The target is CopZ from Eubacteriales, a copper chaperone, and the binder is an antibody Fv with a heavy and a light chain.

Target sequence: MFGKNKDLKEITLEIEGMACPMCEAHMNDAIRKLYPEAKKVKSSHKKGITTFLNSDIPDEEKLSTIVEETGYELKSMTVK

Starting design: VH: QVQLQQSGPELVRPGVSVKISCKGSGYDFDVSLSHWVKQSHAKSLEWIGVFANFLDTVNYNQKFKGRATMTVDKSSSTAYMELARLTSEDSAIYYCARIPLGGSGSGIQMYWGQGTSVTVSS VL: DIVLTQSPASLAVSLGQRATISCRASESLILGSLNLLNWFQQKPGQPPKLLISAASNLASGVPARFIGSGSGTDFSLNIHPVEEDDTAMYFCQQTRSRPKTFGGGTKLEIK

Backbone model:
Amino acid sequence: MFGKNKDLKEITLEIEGMACPMCEAHMNDAIRKLYPEAKKVKSSHKKGITTFLNSDIPDEEKLSTIVEETGYELKSMTVK
Amino acid sequence: QVQLQQSGPELVRPGVSVKISCKGSGYDFDVSLSHWVKQSHAKSLEWIGVFANFLDTVNYNQKFKGRATMTVDKSSSTAYMELARLTSEDSAIYYCARIPLGGSGSGIQMYWGQGTSVTVSS
Amino acid sequence: DIVLTQSPASLAVSLGQRATISCRASESLILGSLNLLNWFQQKPGQPPKLLISAASNLASGVPARFIGSGSGTDFSLNIHPVEEDDTAMYFCQQTRSRPKTFGGGTKLEIK
Repeated sequence: MFGKNKDLKEITLEIEGMACPMCEAHMNDAIRKLYPEAKKVKSSHKKGITTFLNSDIPDEEKLSTIVEETGYELKSMTVK
Repeated sequence: QVQLQQSGPELVRPGVSVKISCKGSGYDFDVSLSHWVKQSHAKSLEWIGVFANFLDTVNYNQKFKGRATMTVDKSSSTAYMELARLTSEDSAIYYCARIPLGGSGSGIQMYWGQGTSVTVSS
Repeated sequence: DIVLTQSPASLAVSLGQRATISCRASESLILGSLNLLNWFQQKPGQPPKLLISAASNLASGVPARFIGSGSGTDFSLNIHPVEEDDTAMYFCQQTRSRPKTFGGGTKLEIK
């Protein structure tokens, strides 16, 4: 039995401006609302990153829009 | 079909407040962004701020912070913007704009209300 | 605040020809791979309508004859061929930094 995660793309967002644990929760909520199928959504304000697994490559413009609305800045998106 | 309906024109005296409503239909209000924009004269556009309906967070243009208050009523799919301590410089058309974030489409789509004329007379 | 300077302030273009509108930003609008500049059309008596986002991304329902291009600080909107219905004000907007700011507008008339 294979885990569902092996068919998903790993998305890494570099984000500037997350300063606290509440900021991490806001980012996670934003990702889950925008990508309801996303899995393993995690944010680290200390590393300035948000990671998640998704079946499709996210629309970078939509991501930048939502990150800006949380008060932060999307610096990059990488996909594995 | 997405539609935004704003409240009607306001004629007020300096020093009072005005509260403008923007009722939406045809999209998921909760998974959207509610923007407010001021248009002074036919050309000058200024961003007032944004309410992220799905996070209940608000970000104001610093120029309007402390005077503008943006809220939402999710049960009626209505956004509100209240502007306090009005002066003649606040006479303008005020627009609400929505960016729905849900659905499978890519890119940004943006819908605008018809505008609310506010006239501040001395 | 980032200042956007549009040129020309107005132009008149013959039906079927090309209209070119420029927008110059006081600072780079680059964020990662994106150029955070939008173009809006506003016909008389109507609210603005989004034409192009992220410098070159055509909004849903907008004809392909609207073409946005540019990067960094220099951007243009090309309309080819122009149609009579294109008579409007055109605004650029940056979303790179808060507050979001707009250009002063360009009036397009069809001869």

The site on the target spans helical residues from A30 to L34 and from E60 to T70, strand residues N54 and E73 to K75, and loops at Y35 to P36 and D56 to D59. Numbering is sequential along each chain. All structures are computed, and every effect comes from comparing modelled interfaces, not from measurement. Each variant is compared with the parent, the best design up to that point, and its changes are kept only if it improves on that parent.

Problem. What is the joint effect of heavy F54Y, heavy I108V and light S53A?

Solution. The combination is predicted to be deleterious. In the parent, heavy F54 in CDR-H2 rests against target A30, K33 and I66, heavy I108 in CDR-H3 lies along target E61 and K62, and light S53 in the framework hydrogen-bonds to target E61. The variant cannot be placed reliably on the target, so its contacts are unknown and no single change can be blamed.

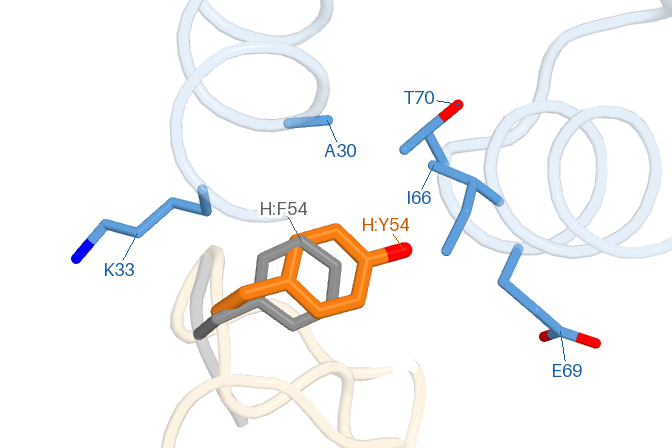
Heavy F54Y near target A30, K33, I66, E69 and T70, with the old side chain gray, the new one orange and the target's residues blue. Throughout, dashed lines are the polar contacts of just the one model drawn; the description keeps to bonds found in a majority of the models.

Problem. What does heavy L55S do in CDR-H2?

Solution. It is predicted to be neutral. The leucine lies against target D29 and A30, whereas the serine only grazes target T70. Neighbouring heavy F54 trades target K33 for T70. The leucine's packing appears dispensable in this parent.

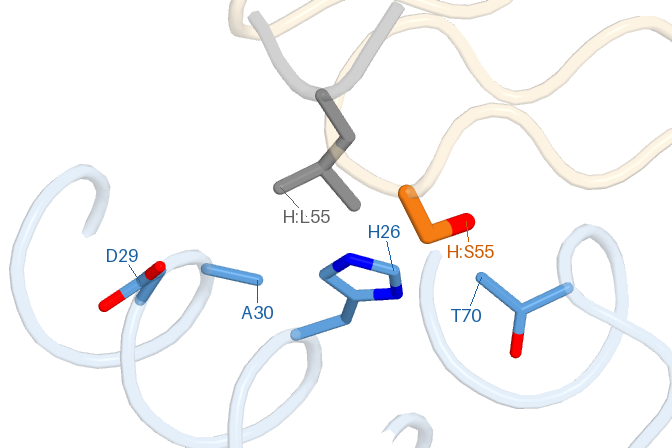
Heavy L55S with target H26, D29, A30 and T70.

Problem. How does light N57R, in CDR-L2, fare?

Solution. The change is predicted to be beneficial, and the variant becomes the parent. The asparagine hydrogen-bonds to target E61, while the arginine forms salt bridges with both D59 and E61. Light L34 also gains contact with target E61. A long, positive side chain probably suits this spot because it can span neighbouring carboxylates.

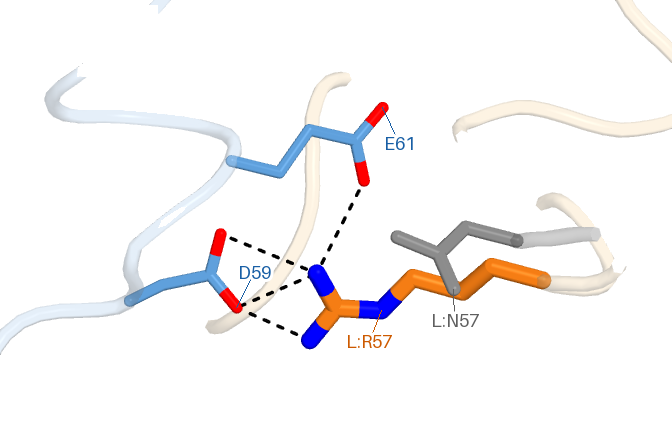
Light N57R with target D59 and E61.

Problem. What follows from combining heavy S34D, heavy G102L and light L31R?

Solution. Together they are predicted to be beneficial, and all three are carried forward. In CDR-L1, light L31 lies against target E73, L74 and K75; the arginine stays against E73 and adds a salt bridge to E68 and a hydrogen bond to S64. In CDR-H3, heavy G102 grazes target K62, and the leucine also brushes K33 and L34. Heavy position 34, in CDR-H1, has no lasting target contact either way.

Nearby, heavy A52 and L55 settle against target E69, while heavy N59 loses its hydrogen bond to that residue's backbone. The arginine's charge pairing is a plausible source of the gain, but no variant isolates it.

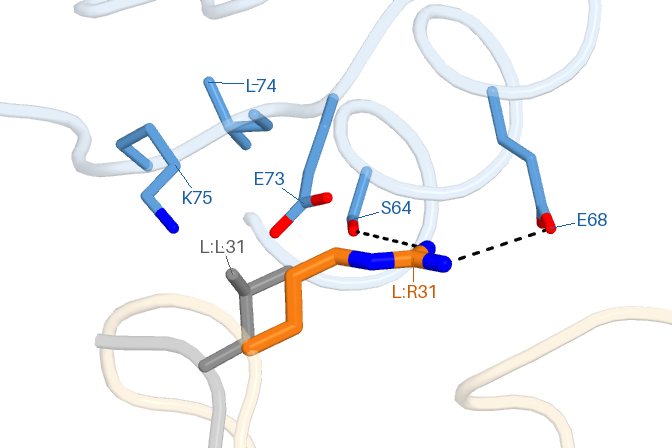
Light L31R with target S64, E68, E73, L74 and K75.

Problem. What happens with light G32T in CDR-L1?

Solution. Here the prediction is deleterious. The glycine only skims target L74 and K75; the threonine presses against them and hydrogen-bonds to target E60. However, light R31 loses its hydrogen bond to target S64, and heavy A52 and L55 leave target E69. These shifts may outweigh the local gains in this parent.

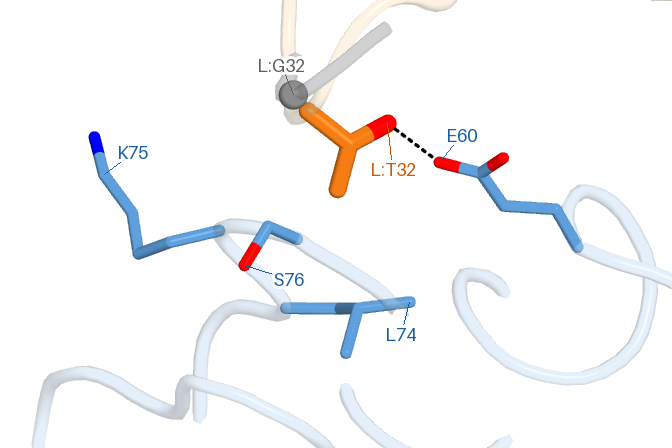
Light G32T with target E60, L74, K75 and S76.

Problem. How does heavy V50N, in CDR-H2, compare with the parent?

Solution. No real difference is predicted. The valine is in slight contact with target E69, and the asparagine hydrogen-bonds to it, as heavy N59 now does too. Such bonds may only replace those the glutamate would otherwise make with water.

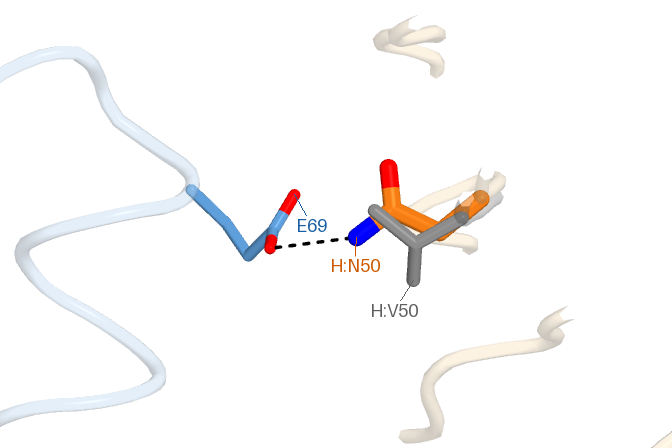
Heavy V50N with target E69.

Problem. What is the effect of light S53R in the framework?

Solution. It is predicted to be deleterious. The serine's hydrogen bond to target E61 becomes a salt bridge with added packing, while heavy A52 and L55 lose contact with target E69. Light R57 already pairs with E61, so another arginine may add little charge benefit while its bulk shifts the interface.

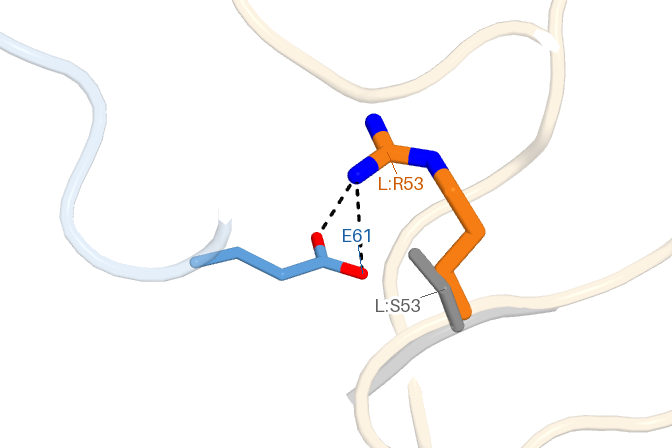
Light S53R with target E61.

Problem. What does heavy L33V do in CDR-H1?

Solution. The predicted effect is neutral. The leucine sits against target E69, which the shorter valine only just reaches. That contact seems to contribute little.

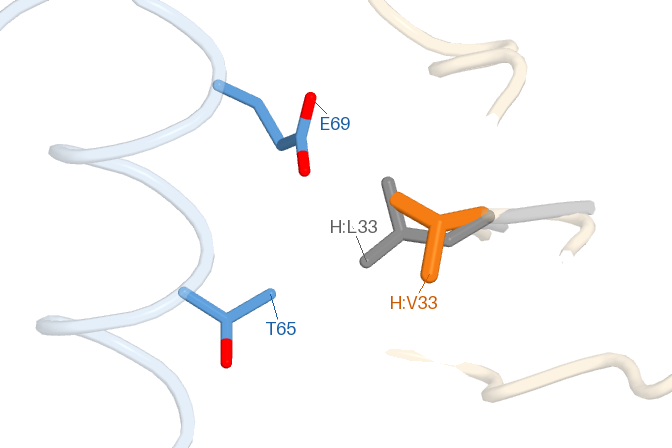
Heavy L33V with target T65 and E69.

Problem. How does light L34N, in CDR-L1, fare?

Solution. This variant is predicted to be deleterious. The leucine covers target E60 and E61, whereas the asparagine contacts only E61 and gains no hydrogen bond. Heavy A52 and L55 also leave target E69. Glutamates have nonpolar stems beneath their charged tips, and leucine probably fits these better than an amide does.

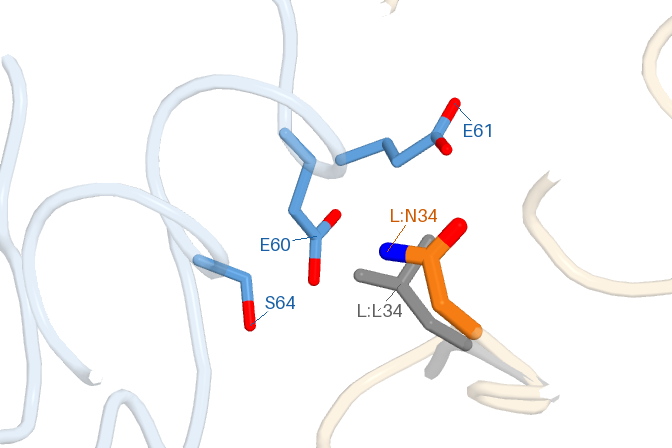
Light L34N with target E60, E61 and S64.

Problem. What follows from light I30V in CDR-L1?

Solution. The change is predicted to be neutral. Neither side chain keeps contact with the target, so trimming one carbon presumably leaves the interface alone.

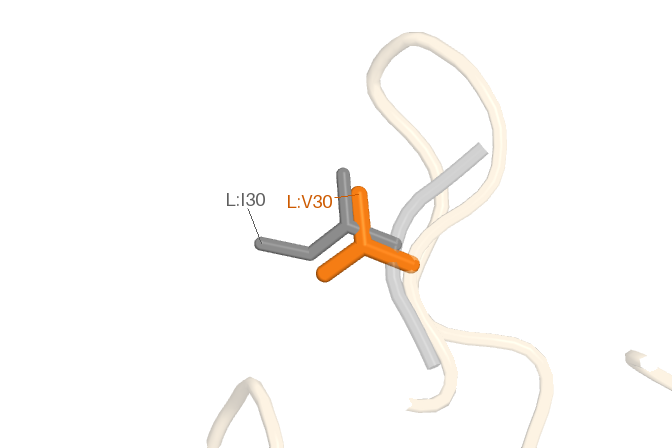
Light I30V, with no target residue near enough to draw.

Problem. What is the effect of heavy V31A in CDR-H1?

Solution. A beneficial effect is predicted, and this variant becomes the parent. The valine grazes target K33 and the alanine grazes target L34, which explains little. Elsewhere, heavy F54 gains contact with target E69, heavy L102 meets target P36, and heavy G103 forms a backbone-to-backbone hydrogen bond with target L34. The smaller side chain may let the neighbouring loops sit closer.

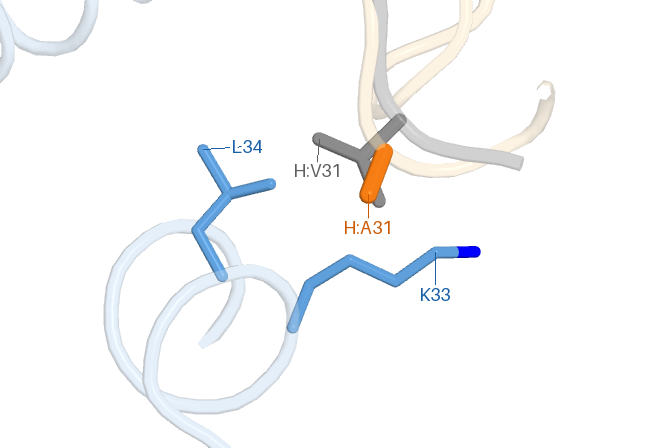
Heavy V31A with target K33 and L34.

Problem. What happens with heavy L55W in CDR-H2?

Solution. It is predicted to be deleterious. In this parent the leucine lies against target E69 and T70. The tryptophan contacts target H26, A30, I66 and T70 and hydrogen-bonds to the H26 backbone, but heavy F54 loses target L34, I66 and E69. Since serine was tolerated earlier, the likely trouble is a large ring displacing its neighbour.

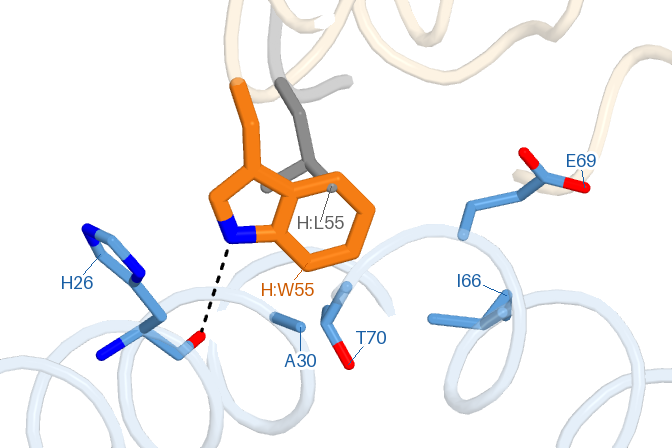
Heavy L55W with target H26, A30, I66, E69 and T70.

Problem. How does heavy I99L, in CDR-H3, compare?

Solution. The swap is predicted to be neutral. The isoleucine has no lasting target contact, and the leucine merely brushes target T65, apparently too lightly to matter.

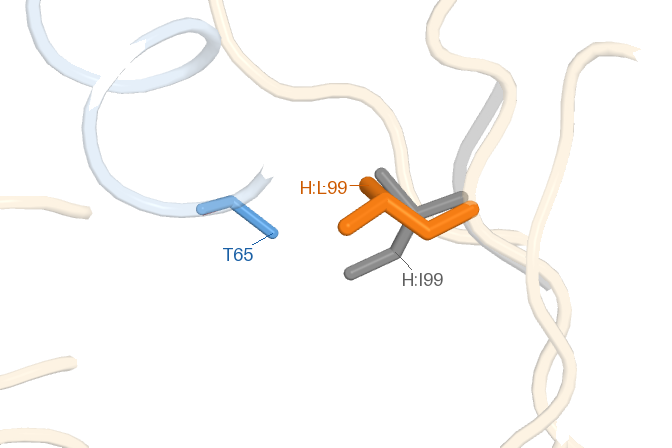
Heavy I99L with target T65.

Problem. What is the joint effect of heavy A52L, light G32T and light L36S?

Solution. The set is predicted to be neutral. Heavy position 52 touches target E69 as either residue, and light position 36, in CDR-L1, stays out of steady contact. Light T32 again fits against target L74 and K75, this time hydrogen-bonding to the L74 backbone, while light S33 loses its bond to target E60. The threonine's earlier cost evidently depends on context, though the contacts do not show what offsets it.

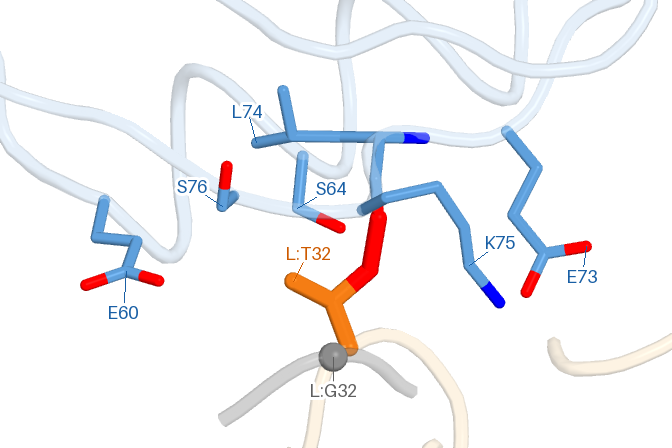
Light G32T with target E60, S64, E73, L74, K75 and S76.

Problem. What does heavy A52L do alone in CDR-H2?

Solution. Its predicted effect is neutral. Leucine meets target E69 as alanine does, but heavy F54 and L55 lose that residue, and L55 moves to target D29 and A30. The added bulk seems to redistribute contacts without improving the fit.

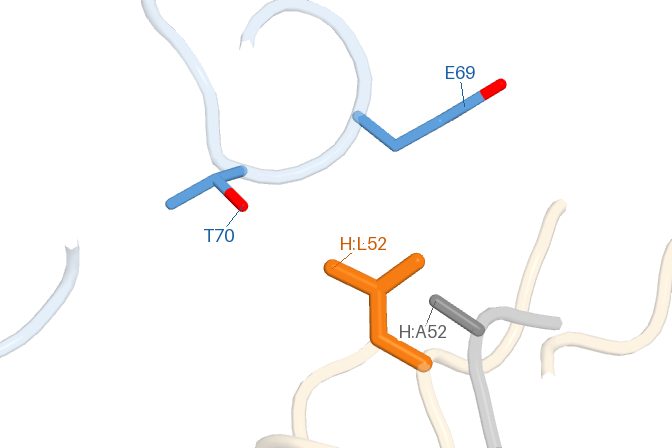
Heavy A52L with target E69 and T70.

Problem. How does heavy L101F, in CDR-H3, fare?

Solution. It is predicted to be strongly deleterious. The leucine rests against target L34, and the phenylalanine reaches K62 and I66 as well. Meanwhile heavy F54 loses target L34, and heavy A52 and L55 lose target E69. The rigid ring may wedge CDR-H2 out of place, although the contacts do not fully explain so large a drop.

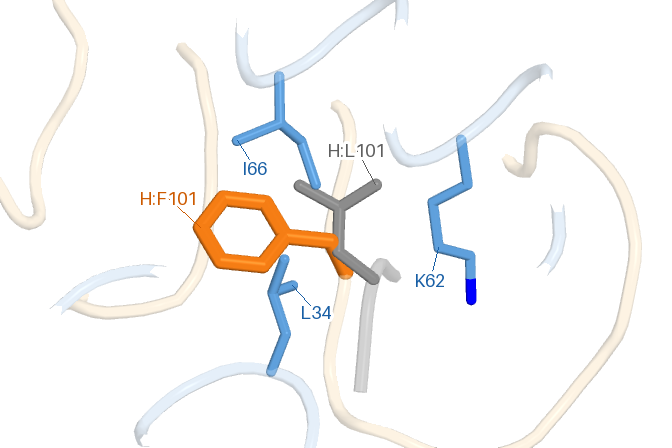
Heavy L101F with target L34, K62 and I66.

Problem. What follows from heavy S104K in CDR-H3?

Solution. Little change is predicted. The serine skims target Y35, N54 and D56 to P58, whereas the lysine only grazes target K62. It forms no salt bridge, which suggests that positive charge needs a well-placed partner to help.

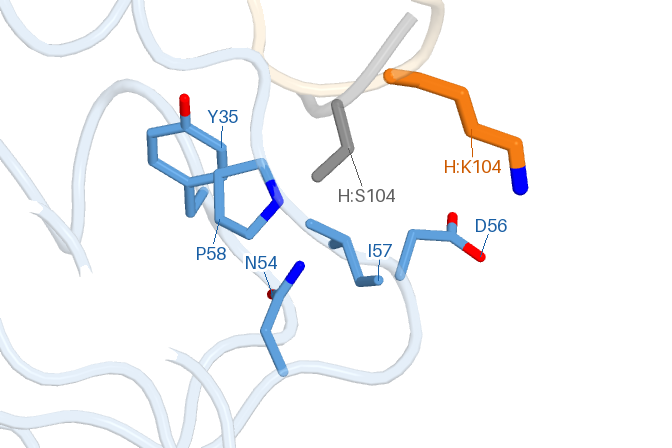
Heavy S104K with target Y35, N54, D56, I57 and P58.

Problem. What happens when heavy I99L, L102S and I108L are combined in CDR-H3?

Solution. The combination is predicted to be neutral. Heavy position 99 makes no steady contact, and heavy L108 lies along target E61 and K62 as the isoleucine does. Heavy S102 gives up the leucine's packing against target L34 and P36 but hydrogen-bonds through its backbone to target K62. Heavy G103 loses its bond to target L34, so the loop appears to have another, comparable way to sit.

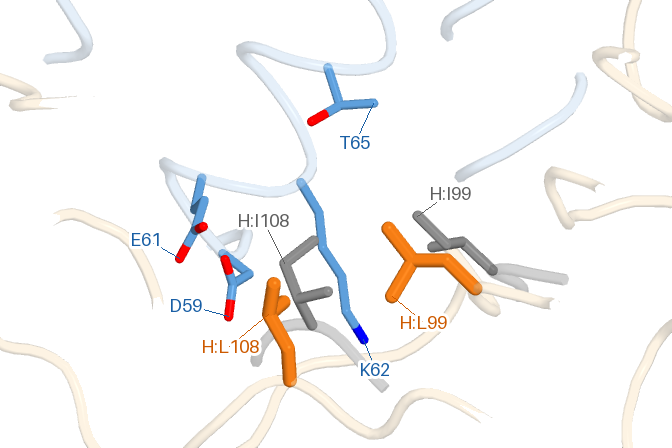
Heavy I108L and I99L with target D59, E61, K62 and T65.

The best design carries heavy V31A, S34D and G102L with light L31R and N57R. It is predicted to be far better than the start, and its interface is modelled with confidence.

Final design: VH: QVQLQQSGPELVRPGVSVKISCKGSGYDFDASLDHWVKQSHAKSLEWIGVFANFLDTVNYNQKFKGRATMTVDKSSSTAYMELARLTSEDSAIYYCARIPLLGSGSGIQMYWGQGTSVTVSS VL: DIVLTQSPASLAVSLGQRATISCRASESLIRGSLNLLNWFQQKPGQPPKLLISAASRLASGVPARFIGSGSGTDFSLNIHPVEEDDTAMYFCQQTRSRPKTFGGGTKLEIK

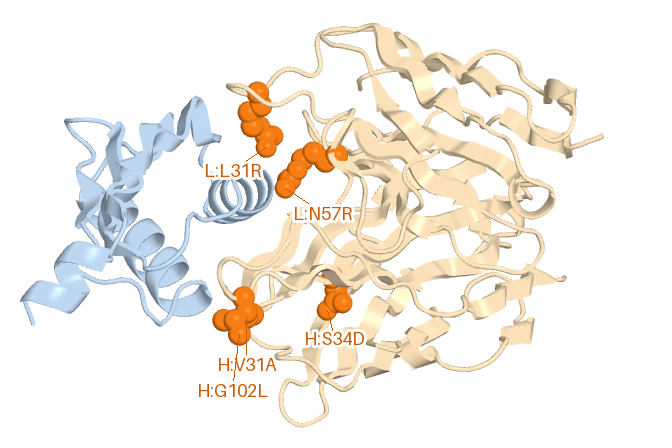
The final complex, with the target pale blue, the binder pale orange and the side chains that differ from the start as orange spheres.

For this target, the predictions favor positive side chains that reach its acidic residues. The clearest case is arginine at light 57, facing target D59 and E61. Arginine at light 31, facing target E68, belongs to a beneficial set, and light R96, R98 and K100 add salt bridges across target E68, E69 and E73. Near target E60 and E61, the favored residues are leucine at light 34 and a small serine at light 53.

On the heavy chain, the predictions favor moderate nonpolar bulk. Heavy F54 covers target A30, L34, I66 and E69, heavy L101 meets target L34, and alanine is preferred to valine at heavy 31. Heavy 33, 50, 52, 99 and 104 tolerate the changes tried. The changes to avoid are phenylalanine at heavy 101 above all, then tryptophan at heavy 55, arginine at light 53, asparagine at light 34 and threonine on its own at light 32. Most of these add local contacts while their neighbours lose others, so a change is best judged across the whole interface.